# Fitting a Nanobody to a Nucleotidyltransferase Family Protein from Mycoplasmatota

Target sequence: MNNVMINTIEKVGKALNESKIRWAIGGSVLLQAAGFAVEPNDLDIIFETRDAEEALEVFEAIGAKHASDPSYHYQSYSFTEMMVGSVEVDLMAGLKIIKDRTPYQYPFDETTPIDLRVIGDVTVPFMSLDDWLVLYFLMPGKVWKAKLIADQFKKTGATHPGRIDQLIHLMGIDLEKAEAIRELLK

Starting nanobody, numbered sequentially from its first residue: DVQLVESGGGLVQPGGSLRLSCAASGDDFSHSVMGWYRQAPGKQRELVATIDAFGITNYADSVKGRFTISRDNAKNTVYLQMNSLRPEDTAVYYCNAIVAGRSFKFRDYWGQGTLVTVSS

Co-folded model of the target and the binder:
């Protein structure tokens, strides 16, 4: 992980940890933190949907600027691109993925598994590789990342045993897709 | 109830070795940050080593190359292997765990400490 990303995570993590917002890092930064050979361009952060406005206030207070047109808001989902220095941070209050014209809502709440890491001088929460296996499977063009995680789990076991099946149920993933996800792990 | 219990402290000669253990109970700590801190008489508690949920370790400069932190998640236990001990390593060693609570704040748990004395 390069120094610019580390410094950004320290700044963002310090501010978010001082707030009352539940948050976690996902995406390619999670993969890199877990030892996969990927180079993140963005910092992906998830929040509970109800915290969308407060998250924006936290980021604005540390000098973040909107990186694109105003954020998209939908009943249970918002997505805002912010710049913190030279790093684009994707603020996801909720996460929804469209696959085969079906919307899949990722539930982020107090039951979501979290892995803690120290980055620089700050303890930060990461989303689980288990959840991102399912999320990448659903994302167009990202199944190869789901496969990377699955191949690792064949060697090491799942990080949160039983979580993939739980998430398949919670997200309403149909039997065909559920079988395809499980086939990656065989 | 969460408990952290250190063991393995004692009296050792300079250049000797000790292995500290910290047995955790009351929760699964495999997804937390665990670490060792120490406090010499009249001094502030200082970081010795940490190990995170991803297995990444950090060490204070004063112990790099001599101390090794490790964890056994199946036993819910963290270890500190201390080699090439010096009189300045004399301190009470504390196990620490940082856990993500169900609220929006992290929680620190501390053990009661184990005394390490390095003396001829």
């Amino acid at each position: 992980m390069n120094n610019v990303m580390i410094n950004t995570i320290e700044k963002v993590g310090k501010a978010l940890n001082e707030s009352k917002i539940r948050w976690a890092i996902g995406g390619s930064v999670l993969l890199q933190a877990a030892g996969f050979a990927v180079e993140p361009n963005d910092l992906d952060i998830i929040f509970e949907t109800r915290d969308a406005e407060e998250a924006l206030e936290v980021f604005e207070a540390i000098g973040a600027k909107h990186a694109s047109d105003p954020s998209y808001h939908y009943q249970s989902y918002s997505f805002t691109e912010m710049m913190v220095g030279s790093v684009e941070v994707d603020l996801m209050a909720g996460l929804k993925i469209i696959k085969d014209r079906t919307p899949y809502q990722y539930p982020f709440d107090e039951t979501t598994p979290i892995d803690l890491r120290v980055i620089g001088d700050v303890t930060v929460p990461f989303m689980s590789l288990d959840d991102w296996l399912v999320l990448y499977f659903l994302m167009p063009g990202k199944v190869w990342k789901a496969k990377l995680i699955a191949d690792q789990f064949k060697k090491t076991g799942a990080t949160h045993p039983g979580r993939i099946d739980q998430l398949i149920h919670l997200m309403g993933i149909d039997l065909e897709k559920a079988e395809a996800i499980r086939e990656l792990l065989k | 109830d969460v408990q952290l219990v250190e063991s393995g402290g004692g009296l050792v000669q300079p250049g000797g070795s000790l292995r500290l253990s910290c047995a955790a109970s009351g929760d699964d700590f495999s997804h937390s940050v665990m670490g060792w801190y120490r406090q010499a008489p009249g001094k502030q508690r200082e970081l010795v080593a940490t190990i995170d949920a991803f297995g990444i370790t950090n060490y204070a400069d004063s112990v790099k190359g001599r101390f090794t932190i490790s964890r056994d998640n199946a036993k819910n236990t963290v270890y500190l292997q201390m080699n090439s001990l010096r009189p300045e390593d004399t301190a009470v060693y504390y196990c620490n765990a940082i856990v993500a609570g169900r609220s929006f704040k992290f929680r620190d748990y501390w053990g009661q400490g184990t005394l390490v004395t390095v003396s001829s």

Every structure and every binding outcome in this document comes out of a model; none has been measured.

## CDR2 on the Asp115–Val118 strand

Problem: The parent, meaning the best design so far, is the starting nanobody. What happens when two neighbors in CDR2 change together, Phe54→Leu and Gly55→Asp?

Solution: Predicted affinity is far lower, and the parent stays. In the parent, Phe54 spreads over the target's Leu30, Ala33, Ala34, Asp115, Arg117 and Phe126, while Gly55 has no steady partner. The model finds no reliable placement for the mutant. Leucine is smaller than phenylalanine and not aromatic, so it may cover this patch poorly, but the added aspartate could also be to blame.

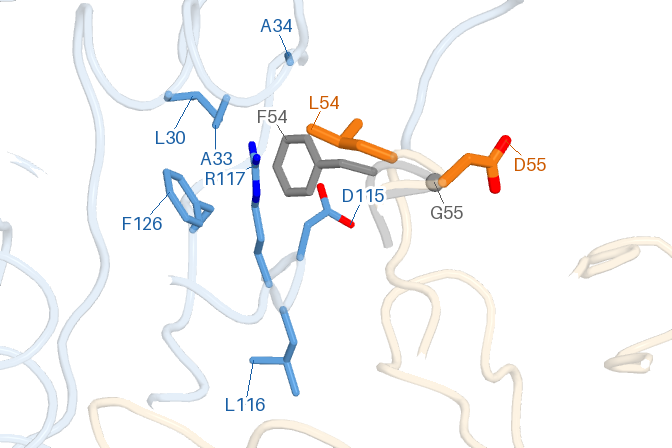
Phe54→Leu and Gly55→Asp, old side chains gray and new ones orange, laid onto the parent's pose, with target residues including Ala33, Asp115 and Arg117 in blue. The close-ups each come from a single predicted structure, whose polar contacts are dashed; the discussion ignores those that don't recur across predictions.

Problem: One position earlier in CDR2 sits a small residue. What does Ala53→Ile do?

Solution: This mutation is computed to be strongly unfavorable, so the parent is unchanged. Ala53 rests against the target's Asp115 and pairs backbone to backbone with Leu116. With isoleucine the predicted complex loses its definition. A likely reason is size: the bulkier side chain may not fit so close to the strand.

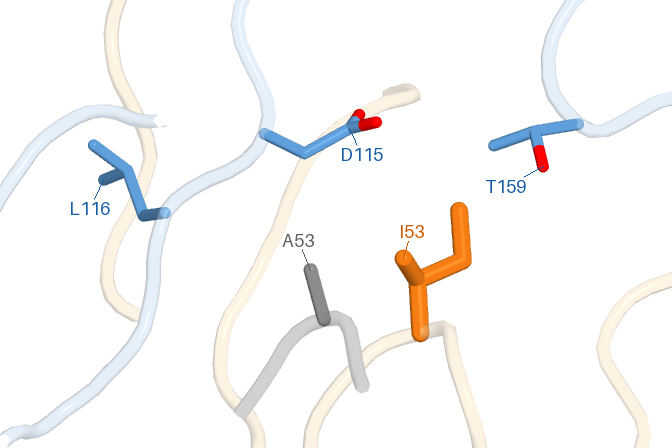
Ala53→Ile, with target residues Asp115, Leu116 and Thr159.

## CDR3 and the Arg22–Trp23 loop

Problem: Now CDR3. What happens when Val99→Thr and Arg107→Tyr are made together?

Solution: The pair is computed to be favorable, and this mutant becomes the new parent, carrying Thr99 and Tyr107. The direct contacts say little about why. Residue 99 only grazes the target's Leu116 before and after, and residue 107 has no steady partner either way. The one recorded change is nearby, where the binder's Arg102 now packs against the target's Glu110. Their opposite charges may help, though neither mutation can be credited alone.

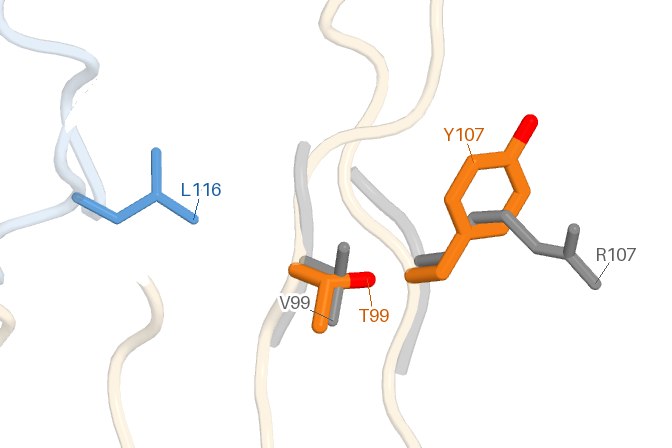
Val99→Thr and Arg107→Tyr, with target residue Leu116.

Problem: Further along CDR3 is an aromatic residue. What does Phe104→Leu do?

Solution: There is a clear predicted loss, and the parent is kept. Phe104 packs on the target's Arg22, Trp23, Phe108 and Ile114; Leu104 keeps only Arg22. The smaller, non-aromatic side chain probably cannot reach across the same group of residues.

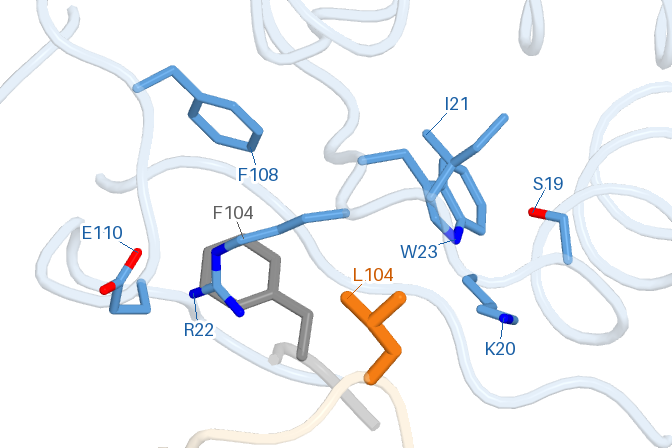
Phe104→Leu, with target residues including Arg22, Trp23 and Phe108.

## Phe54, Asp52 and the surface around Arg117

Problem: Back in CDR2, Phe54 is changed by itself. What does Phe54→Val do to the parent?

Solution: The model predicts a large loss, and the parent stands. The phenylalanine's contacts run from Leu30, Ala33 and Ala34 to Asp115, Arg117 and Phe126 on the target, and the valine mutant has no trustworthy pose to replace them. Here nothing else changes, so the loss belongs to position 54. Valine's much smaller surface is the likely cause.

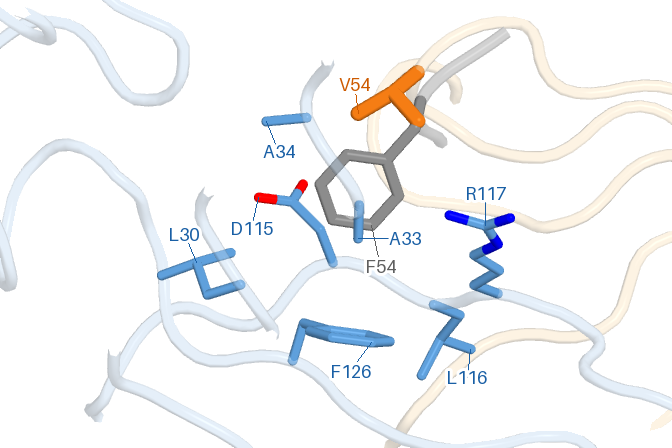
Phe54→Val laid onto the parent's pose, with target residues including Ala34, Asp115 and Phe126.

Problem: Two loops change at once: Asp52→Asn in CDR2 and Phe104→Pro in CDR3. How does this mutant fare?

Solution: Badly: predicted affinity is much lower, and neither mutation is carried forward. Asp52 forms a salt bridge with the target's Arg117, and Phe104 covers Arg22, Trp23, Phe108 and Ile114. No dependable pose emerges for the mutant. Asparagine has no charge to offer Arg117, and proline lacks an aromatic ring, so either change could contribute; the test does not separate them.

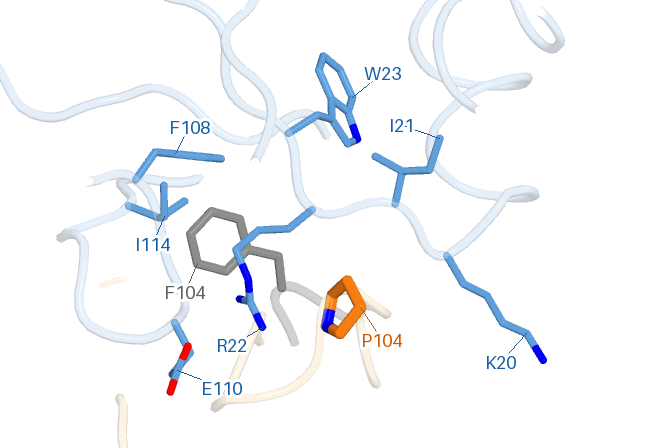
Phe104→Pro, with target residues including Arg22, Trp23 and Ile114.

Problem: Position 56 lies at the far side of CDR2. What does Ile56→Phe do?

Solution: This mutation brings a predicted gain, and Phe56 joins the parent. Isoleucine packs on the target's Arg117 alone, whereas phenylalanine packs on both Arg117 and Ala33. The larger aromatic side chain plausibly covers more of the surface.

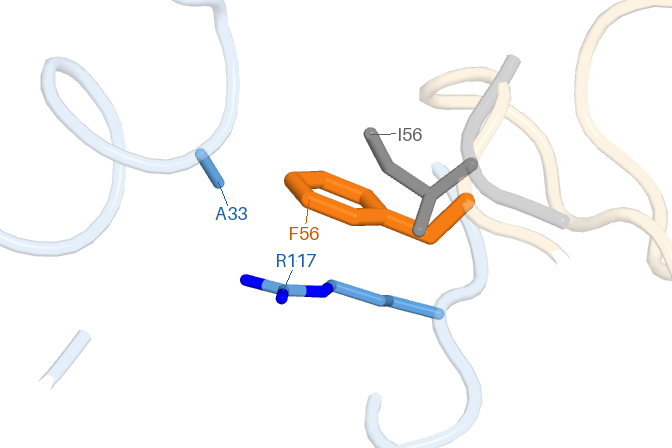
Ile56→Phe, with target residues Ala33 and Arg117.

Problem: The parent now has an aromatic neighbor at position 56. What does Phe54→Val do in this new setting?

Solution: It is again computed to be highly unfavorable, and Phe54 remains. The parent's phenylalanine still covers the patch from Leu30 to Phe126, and the mutant again yields no pose worth trusting. Phe56 evidently does not make up for the surface lost at 54.

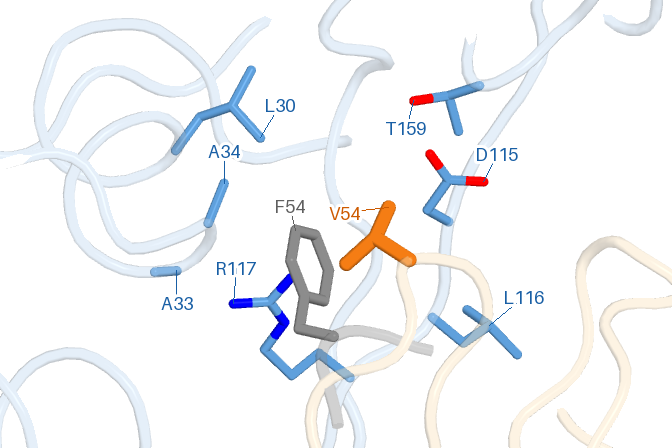
Phe54→Val in the parent carrying Phe56, with target residues including Ala33, Arg117 and Thr159.

## CDR1 joins CDR2 and CDR3

Problem: Val33→Thr in CDR1 is paired with Phe56→Tyr in CDR2. What is the result?

Solution: Predicted affinity drops sharply, and the parent is retained. Val33 packs on the target's Leu116 and Val118; Thr33 keeps only Val118. Tyr56 still packs on Ala33 and Arg117, and its side chain even adds a hydrogen bond to the backbone of Ala33. In CDR3, Ala100 loses Ile114 and Arg102 loses Glu110. The lost contact with Leu116 may matter, but the mutations are not tested apart.

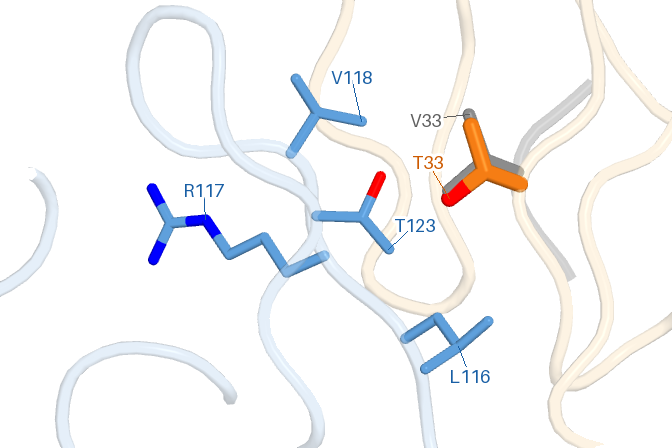
Val33→Thr, with target residues including Leu116, Arg117 and Val118.

Problem: Three mutations come together: Phe56→Ile in CDR2, with Ser103→Gly and Phe104→Trp in CDR3. What do they do?

Solution: The combination carries a large predicted loss, so none of it is kept. Ile56 merely grazes Arg117, where Phe56 packs on Ala33 and Arg117. Trp104 actually gains contacts, adding the target's Ala24 and Thr112, yet the neighboring Arg102 loses both its backbone hydrogen bond to Arg22 and its packing on Glu110. More contact from one larger ring apparently does not offset the rest, and the blame cannot be divided.

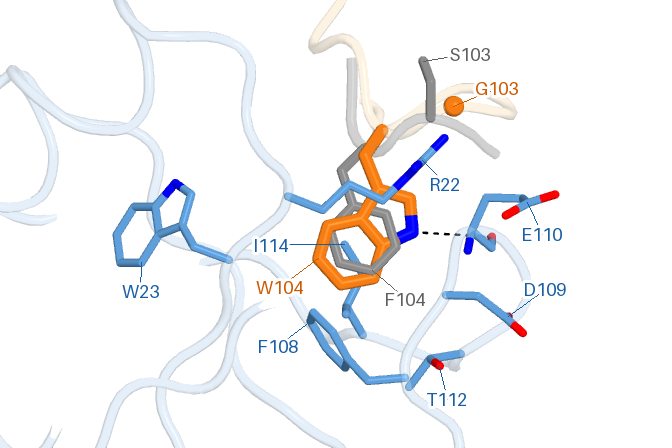
Phe104→Trp and Ser103→Gly, with target residues including Arg22, Trp23 and Glu110.

Problem: His31→Asn in CDR1 joins Asp52→Gln and Phe56→Gln in CDR2. Does the parent tolerate all three?

Solution: Not according to the model, which computes the mutant to be far less favorable; the parent holds. His31 hydrogen-bonds to the target's Asp115 and packs on Thr159 and His160, Asp52 bridges to Arg117, and Phe56 packs on Ala33 and Arg117. The mutant's placement is too uncertain to read. Losing a negative charge and an aromatic ring together is a plausible reason, with no single culprit shown.

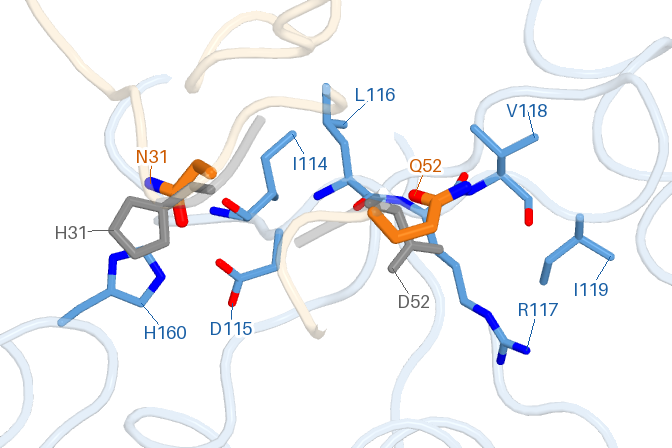
His31→Asn and Asp52→Gln laid onto the parent's pose, with target residues including Asp115, Arg117 and His160.

Problem: What follows from Phe54→Glu in CDR2 together with Ala100→Leu and Phe106→His in CDR3?

Solution: Another large predicted loss follows, and the parent is unchanged. Phe54 covers its usual broad patch, Ala100 packs on the target's Ile114 and Leu116, and Phe106 packs on Asn17, Leu116 and Thr123. None of this can be traced in the mutant, which lacks a credible pose. Glutamate gives up the aromatic surface and puts a negative charge where Asp115 is close by, a likely handicap, but the other two mutations may share in the loss.

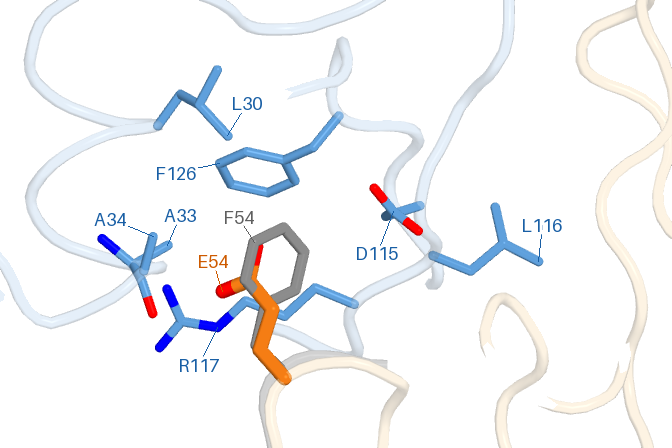
Phe54→Glu laid onto the parent's pose, with target residues including Ala34, Asp115 and Arg117.

## Positions 52, 33 and 103, alone and together

Problem: Asp52 is now changed alone. What does Asp52→Ser do?

Solution: Predicted affinity is lower, though the fall is not among the largest, and Asp52 stays. The aspartate's salt bridge with Arg117 and its hydrogen bond to the backbone of Val118 give way to a hydrogen bond from Ser52 to the target's Asp115. The whole pose shifts: Phe54 reaches Thr159 and His160, while His31 loses its hydrogen bonds to Asp115 and Leu116. Losing the charge pairing with Arg117 probably costs more here than the new bond returns.

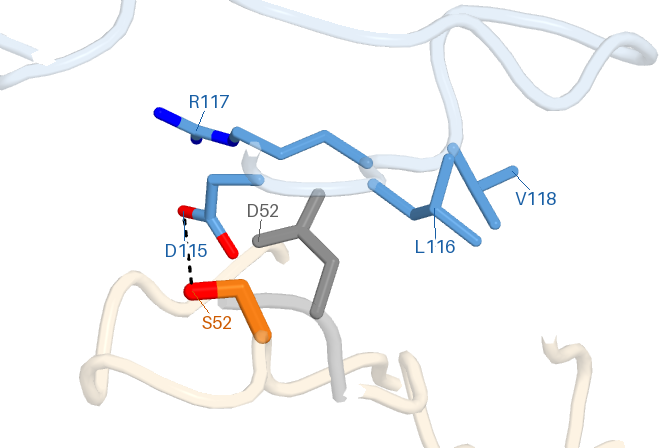
Asp52→Ser, with target residues Asp115, Leu116, Arg117 and Val118.

Problem: In CDR1, what does Val33→Leu do by itself?

Solution: It is computed to be very unfavorable, and Val33 remains in the parent. Valine packs on the target's Leu116 and Val118; the leucine mutant gives no firm pose. Both side chains are oily, so the contacts alone do not explain the result.

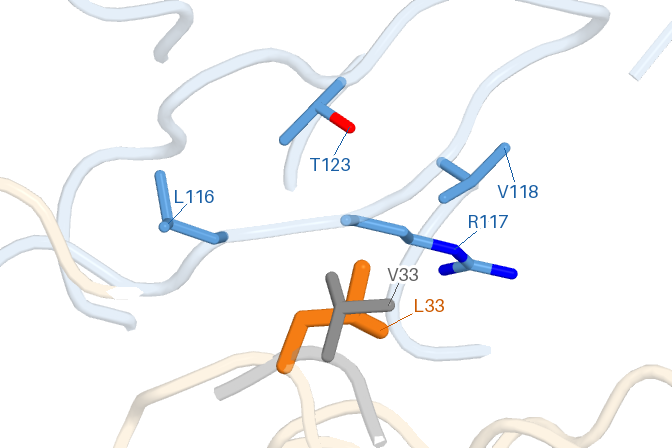
Val33→Leu, with target residues including Leu116, Arg117 and Val118.

Problem: In CDR3, what does Ser103→Val do?

Solution: The model reports a moderate predicted loss, and the parent is kept. Residue 103 itself only brushes Arg22 in either form. The changes are in its neighbors: Arg102 loses Glu110, and Phe104 gives up Phe108 and Ile114 while gaining Ile21. The cost seems to be indirect, through the aromatic residue next door.

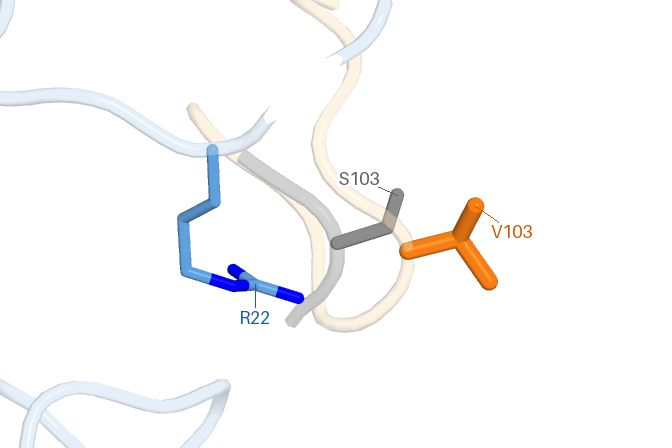
Ser103→Val, with target residue Arg22.

Problem: Finally, Phe29→Leu and Val33→Leu in CDR1 are combined with Asp52→Ser in CDR2. What does the trio do?

Solution: Together they are computed to be favorable, and all three enter the parent. Leu33 packs on the target's Leu116 and Arg117, and Ser52 hydrogen-bonds to Asp115. The pose shifts again, with Ala53's backbone bonding to Asp115 and Phe54 reaching Pro113 and Ile114. His31 loses its hydrogen bonds, as it does with Ser52 alone. Residue 29 has no steady contact and is never tested alone, so why the trio succeeds where Leu33 and Ser52 fail separately remains open.

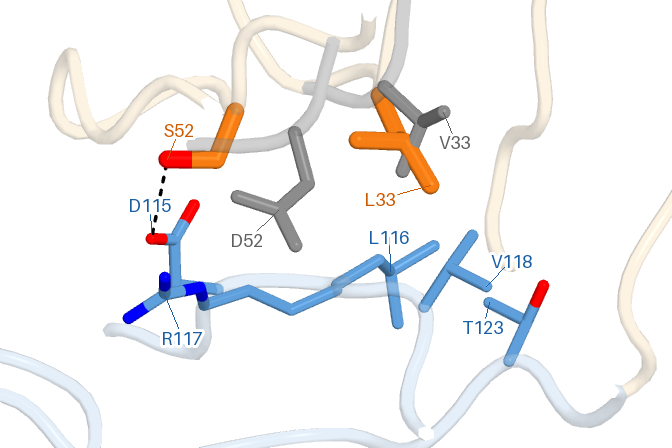
Val33→Leu and Asp52→Ser, with target residues including Asp115, Leu116 and Arg117.

## The final interface

This last mutant is the best design of the run, with a predicted affinity far above that of the starting nanobody. It carries Leu29, Leu33, Ser52, Phe56, Thr99 and Tyr107.

Final design: DVQLVESGGGLVQPGGSLRLSCAASGDDLSHSLMGWYRQAPGKQRELVATISAFGFTNYADSVKGRFTISRDNAKNTVYLQMNSLRPEDTAVYYCNAITAGRSFKFYDYWGQGTLVTVSS

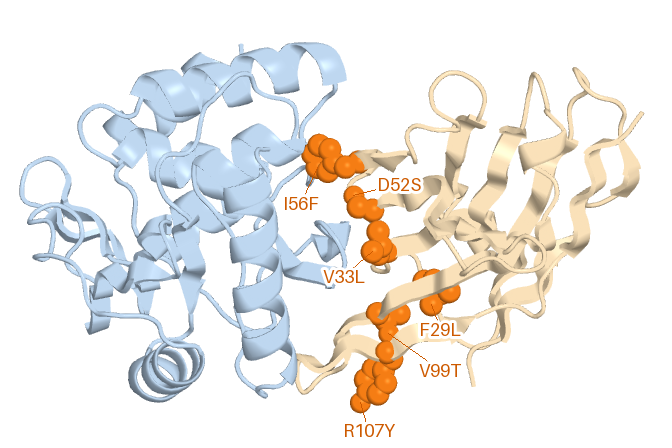
The whole final complex, target in pale blue and binder in pale orange, with the side chains that differ from the start shown as orange spheres.

## What this target wants from a binder

The predictions favor an aromatic-rich binder laid along the target's Asp115–Val118 strand. Position 54 is the clearest case: it wants phenylalanine, which in the final model packs on Pro113, Ile114, Asp115, Ser128, Thr159 and His160. Valine alone brings a large predicted loss in two different parents, and leucine and glutamate fare no better in combinations. Position 53 wants to stay small, as alanine is, and bulk there is best avoided.

Position 56 favors phenylalanine over isoleucine, against Ala34 and Arg117 in the final model; tyrosine and glutamine appear only in losing combinations. Position 104 also favors phenylalanine, over Arg22, Trp23 and Pro125. Leucine is worse there by itself, while proline and tryptophan are judged only alongside other changes. Phe106, packed on Asn17, Leu116, Thr123 and Pro125, is worth keeping, though its one replacement, histidine, is never isolated. Valine at 103 is also best avoided.

Positions 33 and 52 should be chosen together. With valine at 33, the predictions favor aspartate at 52, facing Arg117, over serine. Leucine at 33 and serine at 52 pay off only in company, with Leu29 also present. The broader lesson is that a mutation that fails alone may still belong in a different pose, so it is worth retesting when its neighbors change.